# A nanobody against biotin carboxyl carrier protein

The target is the biotin carboxyl carrier protein of acetyl-CoA carboxylase from the TACK group, possibly just one domain of it. The binding site spans several strands and adjoining loops, where hydrophobic side chains lie among glutamates and lysines.

Target sequence: MRRTMTPKRHGEGAVTAPMTGKILSVMVKKGDQVKVGQILCVLEAMKMENEIMAPKTGTVQEVYVSEDSSVSEGEALFVVS

Starting nanobody: QVQLVETGGGLVQAGGSLRLSCAASGNTSNVFRLGWYRQAPGKQRELVAAIYKKGSTFYADSVQGRFTISRDNAKNAVYLQMNSLTPEDTAVYFCNARAINLGNPSSPLDYWGQGTQVTVSS

Predicted structure:
């Protein structure tokens, strides 16, 4: 059997890390209004900058990361609803 | 809205150093990232180094440990200290500013300088 423990399942509106890395910058805070495609943070992974974008228009309900946070693939970074 | 002017390029021997400067003017309040790109003949423009508003930095693997990006907020300037230069560093170097586009936040704005030539002779 090749089951592994998955990260905590995130709720609707979660924005997750597409890969393991380090947060270089966070552009939003709880309560901000954002549009689909708006940059929420920049993640350094695999020696590249990755702009993490809002998947939908809404309000930032939670921010789980700050500059220099280390994150794992699948880890929730924000909630947007 | 943001104007960028590079200086400091030139001809240098391999192993030498140069310091590039970029003066930013105009409305810089929404700029979240300043950086340096380079383009060698026949190659695509590539990111060399970036510095974020709170000071975090990013470097291309090819320059890590040799180049240092820094900023001077009082002068609205960004710098690239380039040490241990090799002929492979020969390129036009461009200053870049990336800004939040308040009118269309899904499409961030990029501003570019005109470029400054760096030539490293063997």
């Amino acid at each position: 059997m090749r089951r592994t423990m998955t990260p905590k399942r995130h709720g609707e509106g979660a924005v997750t890390a597409p890969m393991t890395g380090k947060i270089l910058s966070v552009m939003v805070k709880k309560g901000d209004q954002v549009k689909v495609g708006q940059i929420l943070c920049v993640l350094e992974a695999m020696k590249m900058e990755n702009e993490i974008m809002a998947p939908k228009t809404g309000t930032v309900q939670e921010v789980y990361v700050s500059e220099d946070s280390s994150v794992s693939e699948g880890e929730a970074l924000f909630v947007v609803s | 809205q943001v104007q960028l002017v590079e200086t400091g390029g030139g001809l240098v021997q391999a192993g030498g150093s140069l310091r590039l400067s970029c003066a930013a003017s105009g409305n810089t309040s929404n700029v979240f990232r300043l950086g340096w790109y380079r383009q060698a003949p026949g190659k695509q423009r590539e990111l060399v180094a970036a510095i974020y508003k709170k000071g975090s930095t990013f470097y291309a693997d090819s320059v890590q440990g040799r180049f240092t990006i820094s900023r001077d907020n009082a002068k609205n300037a960004v710098y690239l200290q380039m040490n241990s230069l090799t002929p492979e560093d020969t390129a036009v170097y461009f200053c870049n500013a990336r800004a939040i586009n308040l009118g269309n936040p899904s499409s961030p704005l990029d501003y570019w300088g005109q470029g400054t030539q760096v030539t490293v002779s063997s």

All structures and binding outcomes here are computed estimates, and none has been measured. Residues are numbered sequentially along each chain, without an antibody numbering scheme. Each round mutates the nanobody and compares it with the reference, the best design so far.

## CDR2 and the target's strands

What does Phe58Ile do, given that this CDR2 ring lies against target Glu44, Lys47, Met48 and Glu49? It is predicted to be harmful, and no reliable pose emerges. In this setting, the smaller, branched side chain may cover that surface too poorly.

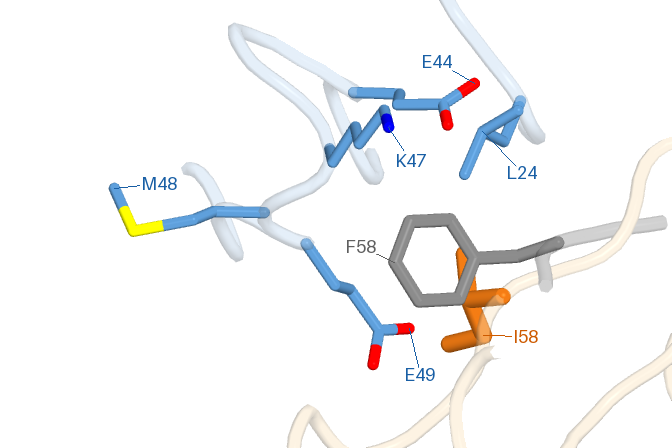
Phe58Ile beside target Glu44, Lys47, Met48 and Glu49, with the old side chain gray, the new one orange and target residues blue. The close-ups each come from a single predicted structure, whose polar contacts are dashed; the discussion ignores those that don't recur across predictions.

Tyr52 rests on target Leu24, Ser25 and Val42 and hydrogen-bonds to Glu49. How does Tyr52His fare? The mutation is predicted to be helpful and enters the reference. Histidine keeps those contacts and adds a hydrogen bond to Ser25, while binder Arg33 and Leu47 settle against target Glu49. A compact ring with polar nitrogens plausibly suits this partly polar spot.

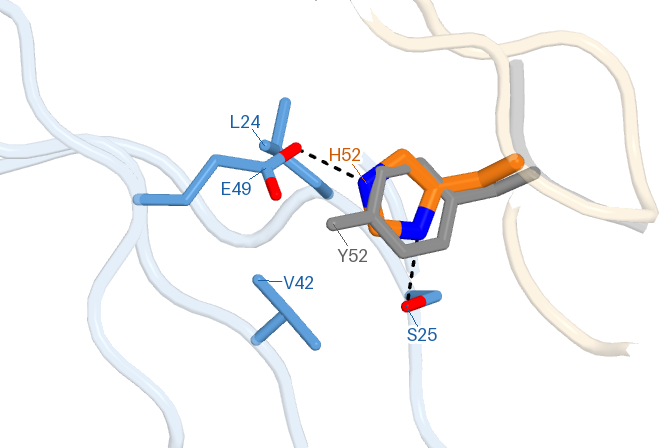
Tyr52His with target Leu24, Ser25, Val42 and Glu49.

What about Lys54Glu + Thr57Ile, where the lysine only grazes target Glu67 and the threonine brushes Leu24 and Glu44? The pair is predicted to be very harmful, leaving the placement uncertain. Glu54 could repel target Glu67, but the two mutations cannot be judged separately.

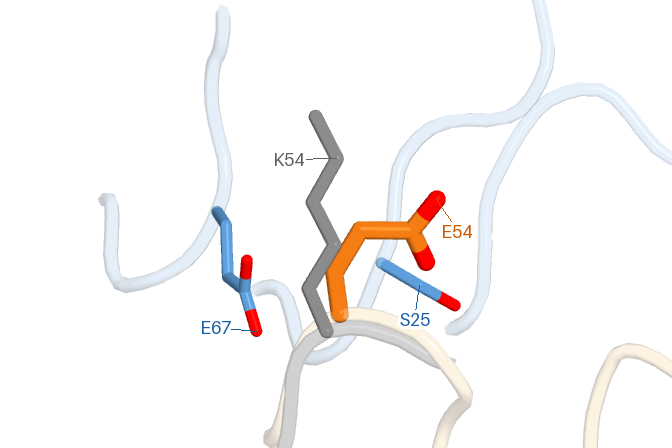
Lys54Glu near target Ser25 and Glu67, with the variant overlaid on the earlier pose.

With His52 present, Phe58 still covers target Glu44, Lys47, Met48 and Glu49. How does Phe58Ile behave now? It is predicted to be very harmful, with no dependable pose. Histidine evidently does not compensate for the missing ring.

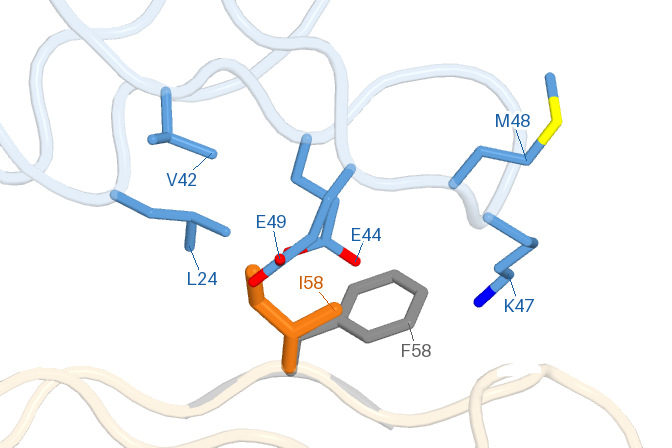
Phe58Ile near target Glu44, Lys47, Met48 and Glu49, superimposed on the earlier pose.

Ser56 contacts target Leu24 and Glu67, hydrogen-bonding to the former's backbone and to the latter. What follows from Ser56Ala? Removing the hydroxyl is predicted to be harmful. The nanobody docks differently, with Ala56 against target Ile39, suggesting that serine's hydrogen bonds help position CDR2.

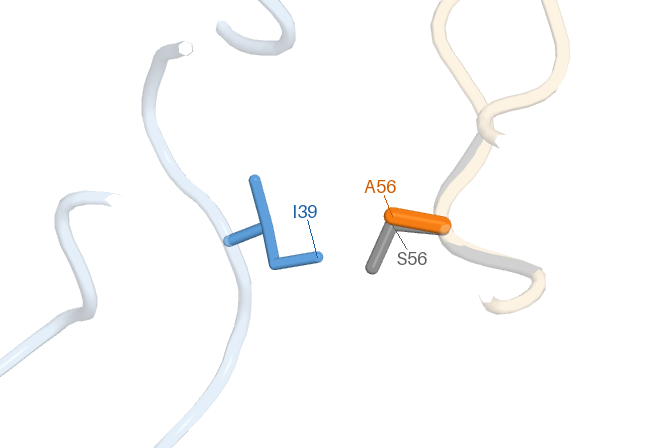
Ser56Ala beside target Ile39, with the old binder laid onto the new pose.

What happens when Phe58Ser puts a small polar group where the ring meets target Glu44 and the Lys47 to Glu49 stretch? This is predicted to be severely harmful, and the complex has no trustworthy arrangement. Serine probably offers too little surface for packing.

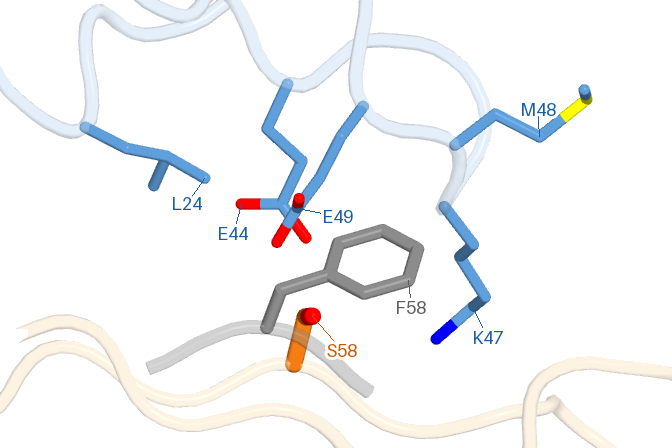
Phe58Ser with target Glu44, Lys47, Met48 and Glu49.

## CDR3 and its neighbouring loops

In CDR3, Pro108 leans on target Ile39. How does Pro108Leu compare? Leucine is predicted to be very harmful and yields no convincing pose. It may give up proline's rigidity without adding enough useful contact.

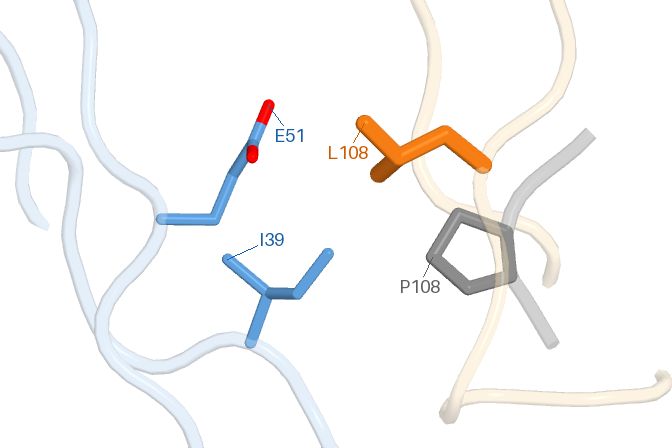
Pro108Leu near target Ile39 and Glu51.

His52 touches target Leu24, Ser25 and Val42 and hydrogen-bonds to Ser25 and Glu49, whereas Gly103 has no lasting partner. What does His52Tyr + Gly103Ala bring? Together they are predicted to be very harmful, with the docking unresolved. Tyrosine undoes an earlier gain, and alanine may restrict the loop, but their shares are unknown.

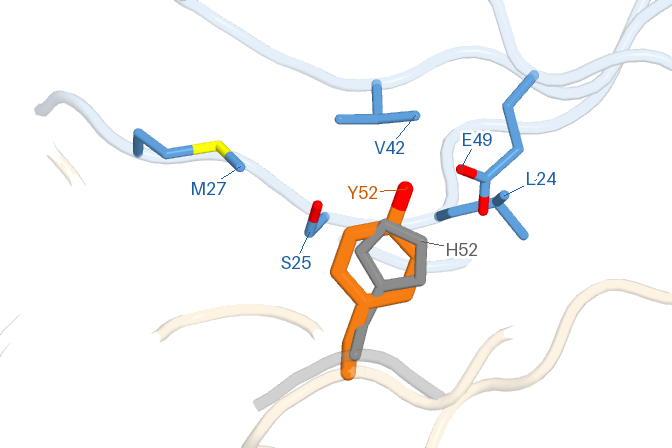
His52Tyr near target Leu24, Ser25, Val42 and Glu49, overlaid on the earlier pose.

Arg33 in CDR1 packs against target Glu49 and forms a salt bridge with it, while Lys54 skims Glu67. What is the effect of Arg33Gln + Lys54Pro? The combination is predicted to be highly harmful, and no pose is well supported. Losing positive charge opposite an acidic surface is a plausible cause, as is proline's constraint on CDR2.

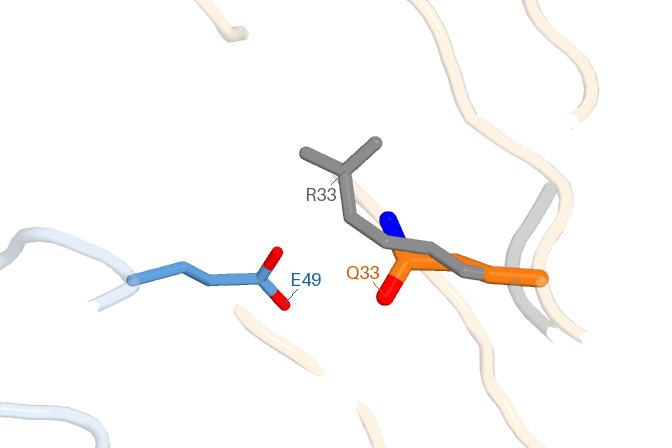
Arg33Gln beside target Glu49, with the variant placed on the earlier pose.

Ser107 makes no steady contact with the target, so what does Ser107Arg change? It is predicted to be helpful, and the reference takes it on. Arginine has no steady partner either, so contacts do not explain the gain.

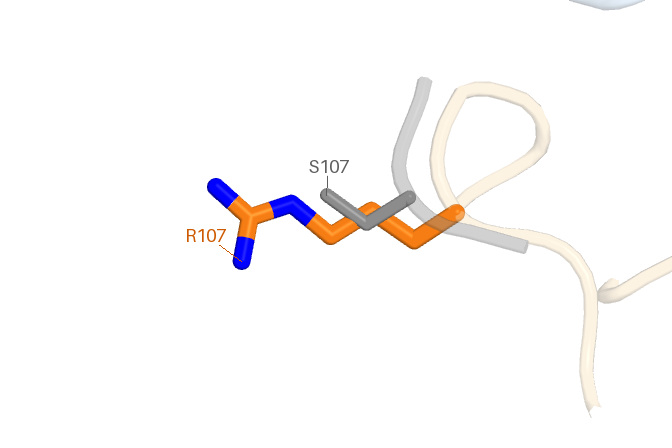
Ser107Arg, with no target residue close enough to draw.

Phe58 still lies on target Glu44, Lys47, Met48 and Glu49, and Pro108 on Ile39. How does Phe58Ile + Pro108Phe turn out? The pair is predicted to be helpful, and both mutations carry forward. Ile58 keeps the ring's partners, while Phe108 spreads across target Met27, Ile39, Val42 and Glu51. Binder Ile100 reaches target Met27, and binder Pro105 forms a backbone hydrogen bond with target Ile39. His52 trades packing on target Ser25 and Val42 for a hydrogen bond to the Leu24 backbone. The broader CDR3 contact may make isoleucine acceptable at 58, although Pro108Phe is not tried alone.

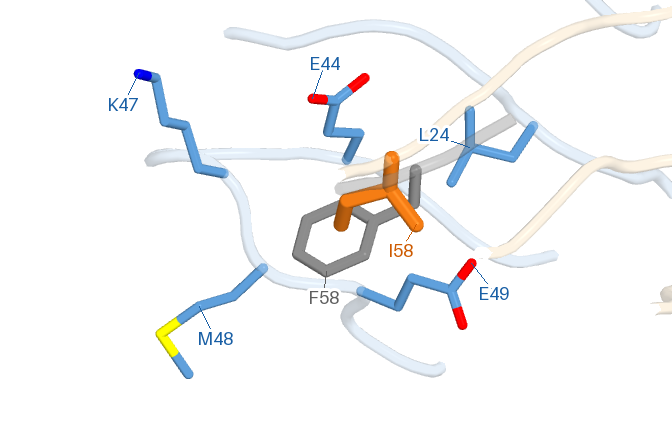
Phe58Ile with target Leu24, Glu44, Lys47, Met48 and Glu49.

## Across the three binding loops

Phe32 sits on target Ser25 and Met27, and Ser56 now hydrogen-bonds to Asp68. What comes of Phe32Lys + Ser56Arg? These mutations are predicted to be very harmful, and no credible pose results. Lysine may pack poorly on methionine, or arginine may crowd the serine's niche. Positive charge is evidently no guarantee, even near acidic residues.

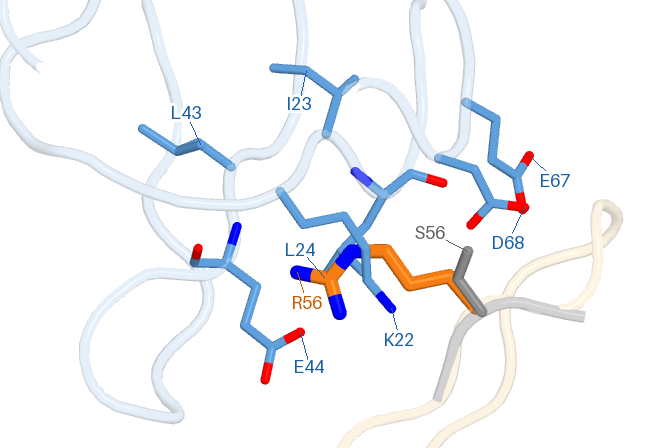
Ser56Arg near target Lys22, Leu24, Glu44, Glu67 and Asp68, overlaid on the earlier pose.

Gly55 only brushes target Glu67, as Arg107 now does Ile39. Does Gly55Pro + Arg107Glu matter? The pair is predicted to be harmful, although both contacts stay marginal. Backbone strain or the charge reversal could be responsible, but the contacts offer no explanation.

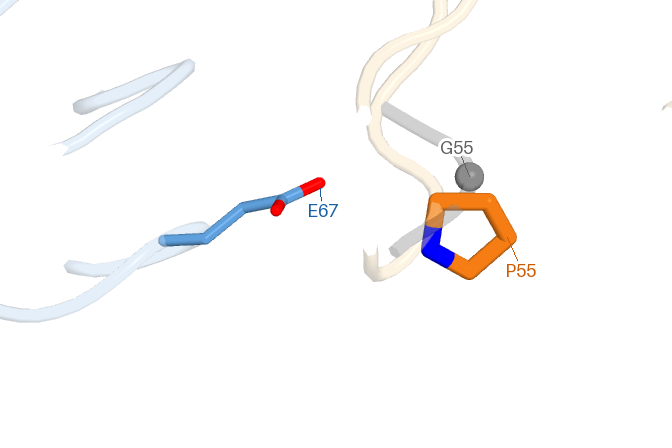
Gly55Pro beside target Glu67.

What does Phe108Met do where the ring spans target Met27, Ile39, Val42 and Glu51? Methionine is predicted to be very harmful. It keeps Ile39 and Glu51 but loses Met27 and Val42. Binder His52 regains target Val42 while losing its bond to the Leu24 backbone. A broad, rigid ring seems to bridge this patch better than a flexible chain.

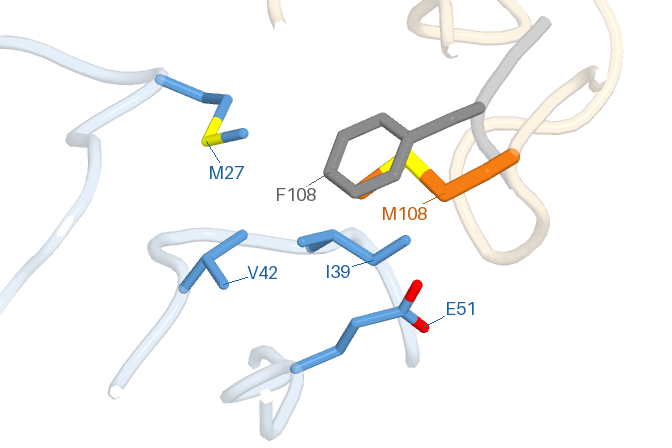
Phe108Met with target Met27, Ile39, Val42 and Glu51.

How does Phe32Thr fare on its own, replacing the ring on target Ser25 and Met27? It is predicted to be strongly harmful. Threonine touches only Met27, and binder His52 again loses its hydrogen bond to the target Leu24 backbone. The larger side chain may help seat the neighbouring loop.

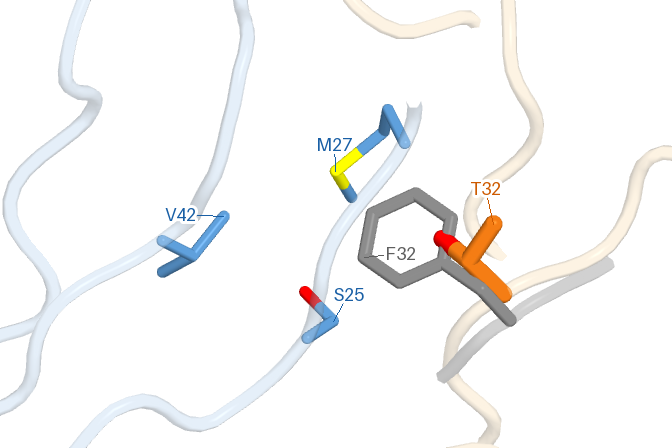
Phe32Thr with target Ser25, Met27 and Val42.

Asn30 has no steady target contact, while His52 lies on target Leu24 and hydrogen-bonds to its backbone, Ser25 and Glu49. What does Asn30Asp + His52Tyr do? The pair is predicted to be helpful and becomes the reference. Asp30 has no steady partner, and Tyr52 packs against target Leu24, Ser25 and Glu49, keeping the Glu49 hydrogen bond. Binder Ser56 gains a hydrogen bond to target Lys22, and Ile58 shifts from target Lys47 and Met48 toward Leu24. Tyrosine may suit the remodelled interface, but neither mutation can be credited alone.

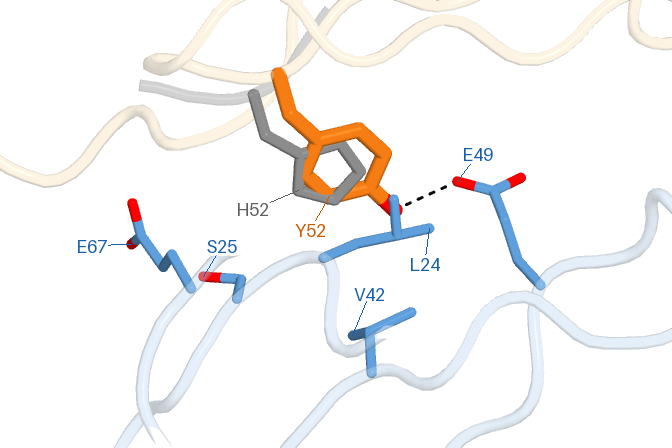
His52Tyr with target Leu24, Ser25, Val42 and Glu49.

## The interface as a whole

The best design differs from the start by Asn30Asp + Phe58Ile + Ser107Arg + Pro108Phe. It is predicted to be far better, and its interface is modelled with confidence.

Best nanobody: QVQLVETGGGLVQAGGSLRLSCAASGNTSDVFRLGWYRQAPGKQRELVAAIYKKGSTIYADSVQGRFTISRDNAKNAVYLQMNSLTPEDTAVYFCNARAINLGNPSRFLDYWGQGTQVTVSS

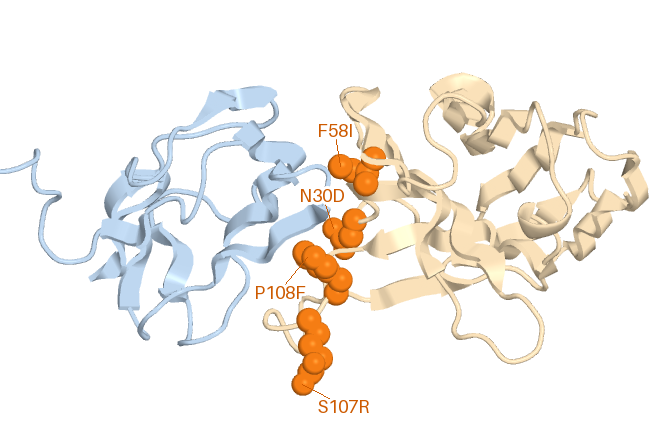
The whole complex, with the target pale blue, the binder pale orange and side chains that differ from the start as orange spheres.

The predictions favor aromatic rings at binder positions 108 and 32, with Phe108 spanning target Met27, Ile39, Val42 and Glu51 and Phe32 also resting on Met27. Binder Pro105 supports this side through a backbone hydrogen bond to target Ile39.

On the other side, they favor a ring at 52 that hydrogen-bonds to target Glu49, with histidine or tyrosine preferred according to context. Binder Arg33 supplies a salt bridge to the same glutamate, and the small hydroxyl-bearing Ser56 bonds to target Lys22 and Asp68. Position 58 needs hydrophobic bulk near target Glu44 and Glu49, and isoleucine serves only in designs that also carry Phe108. Arginine is preferred to serine at 107, for unclear reasons.

The predictions argue against leucine or methionine at 108, small side chains at 32 or 58, and removing the hydroxyl at 56. Charge reversals and new CDR2 prolines also look risky, though they appear only in paired mutations.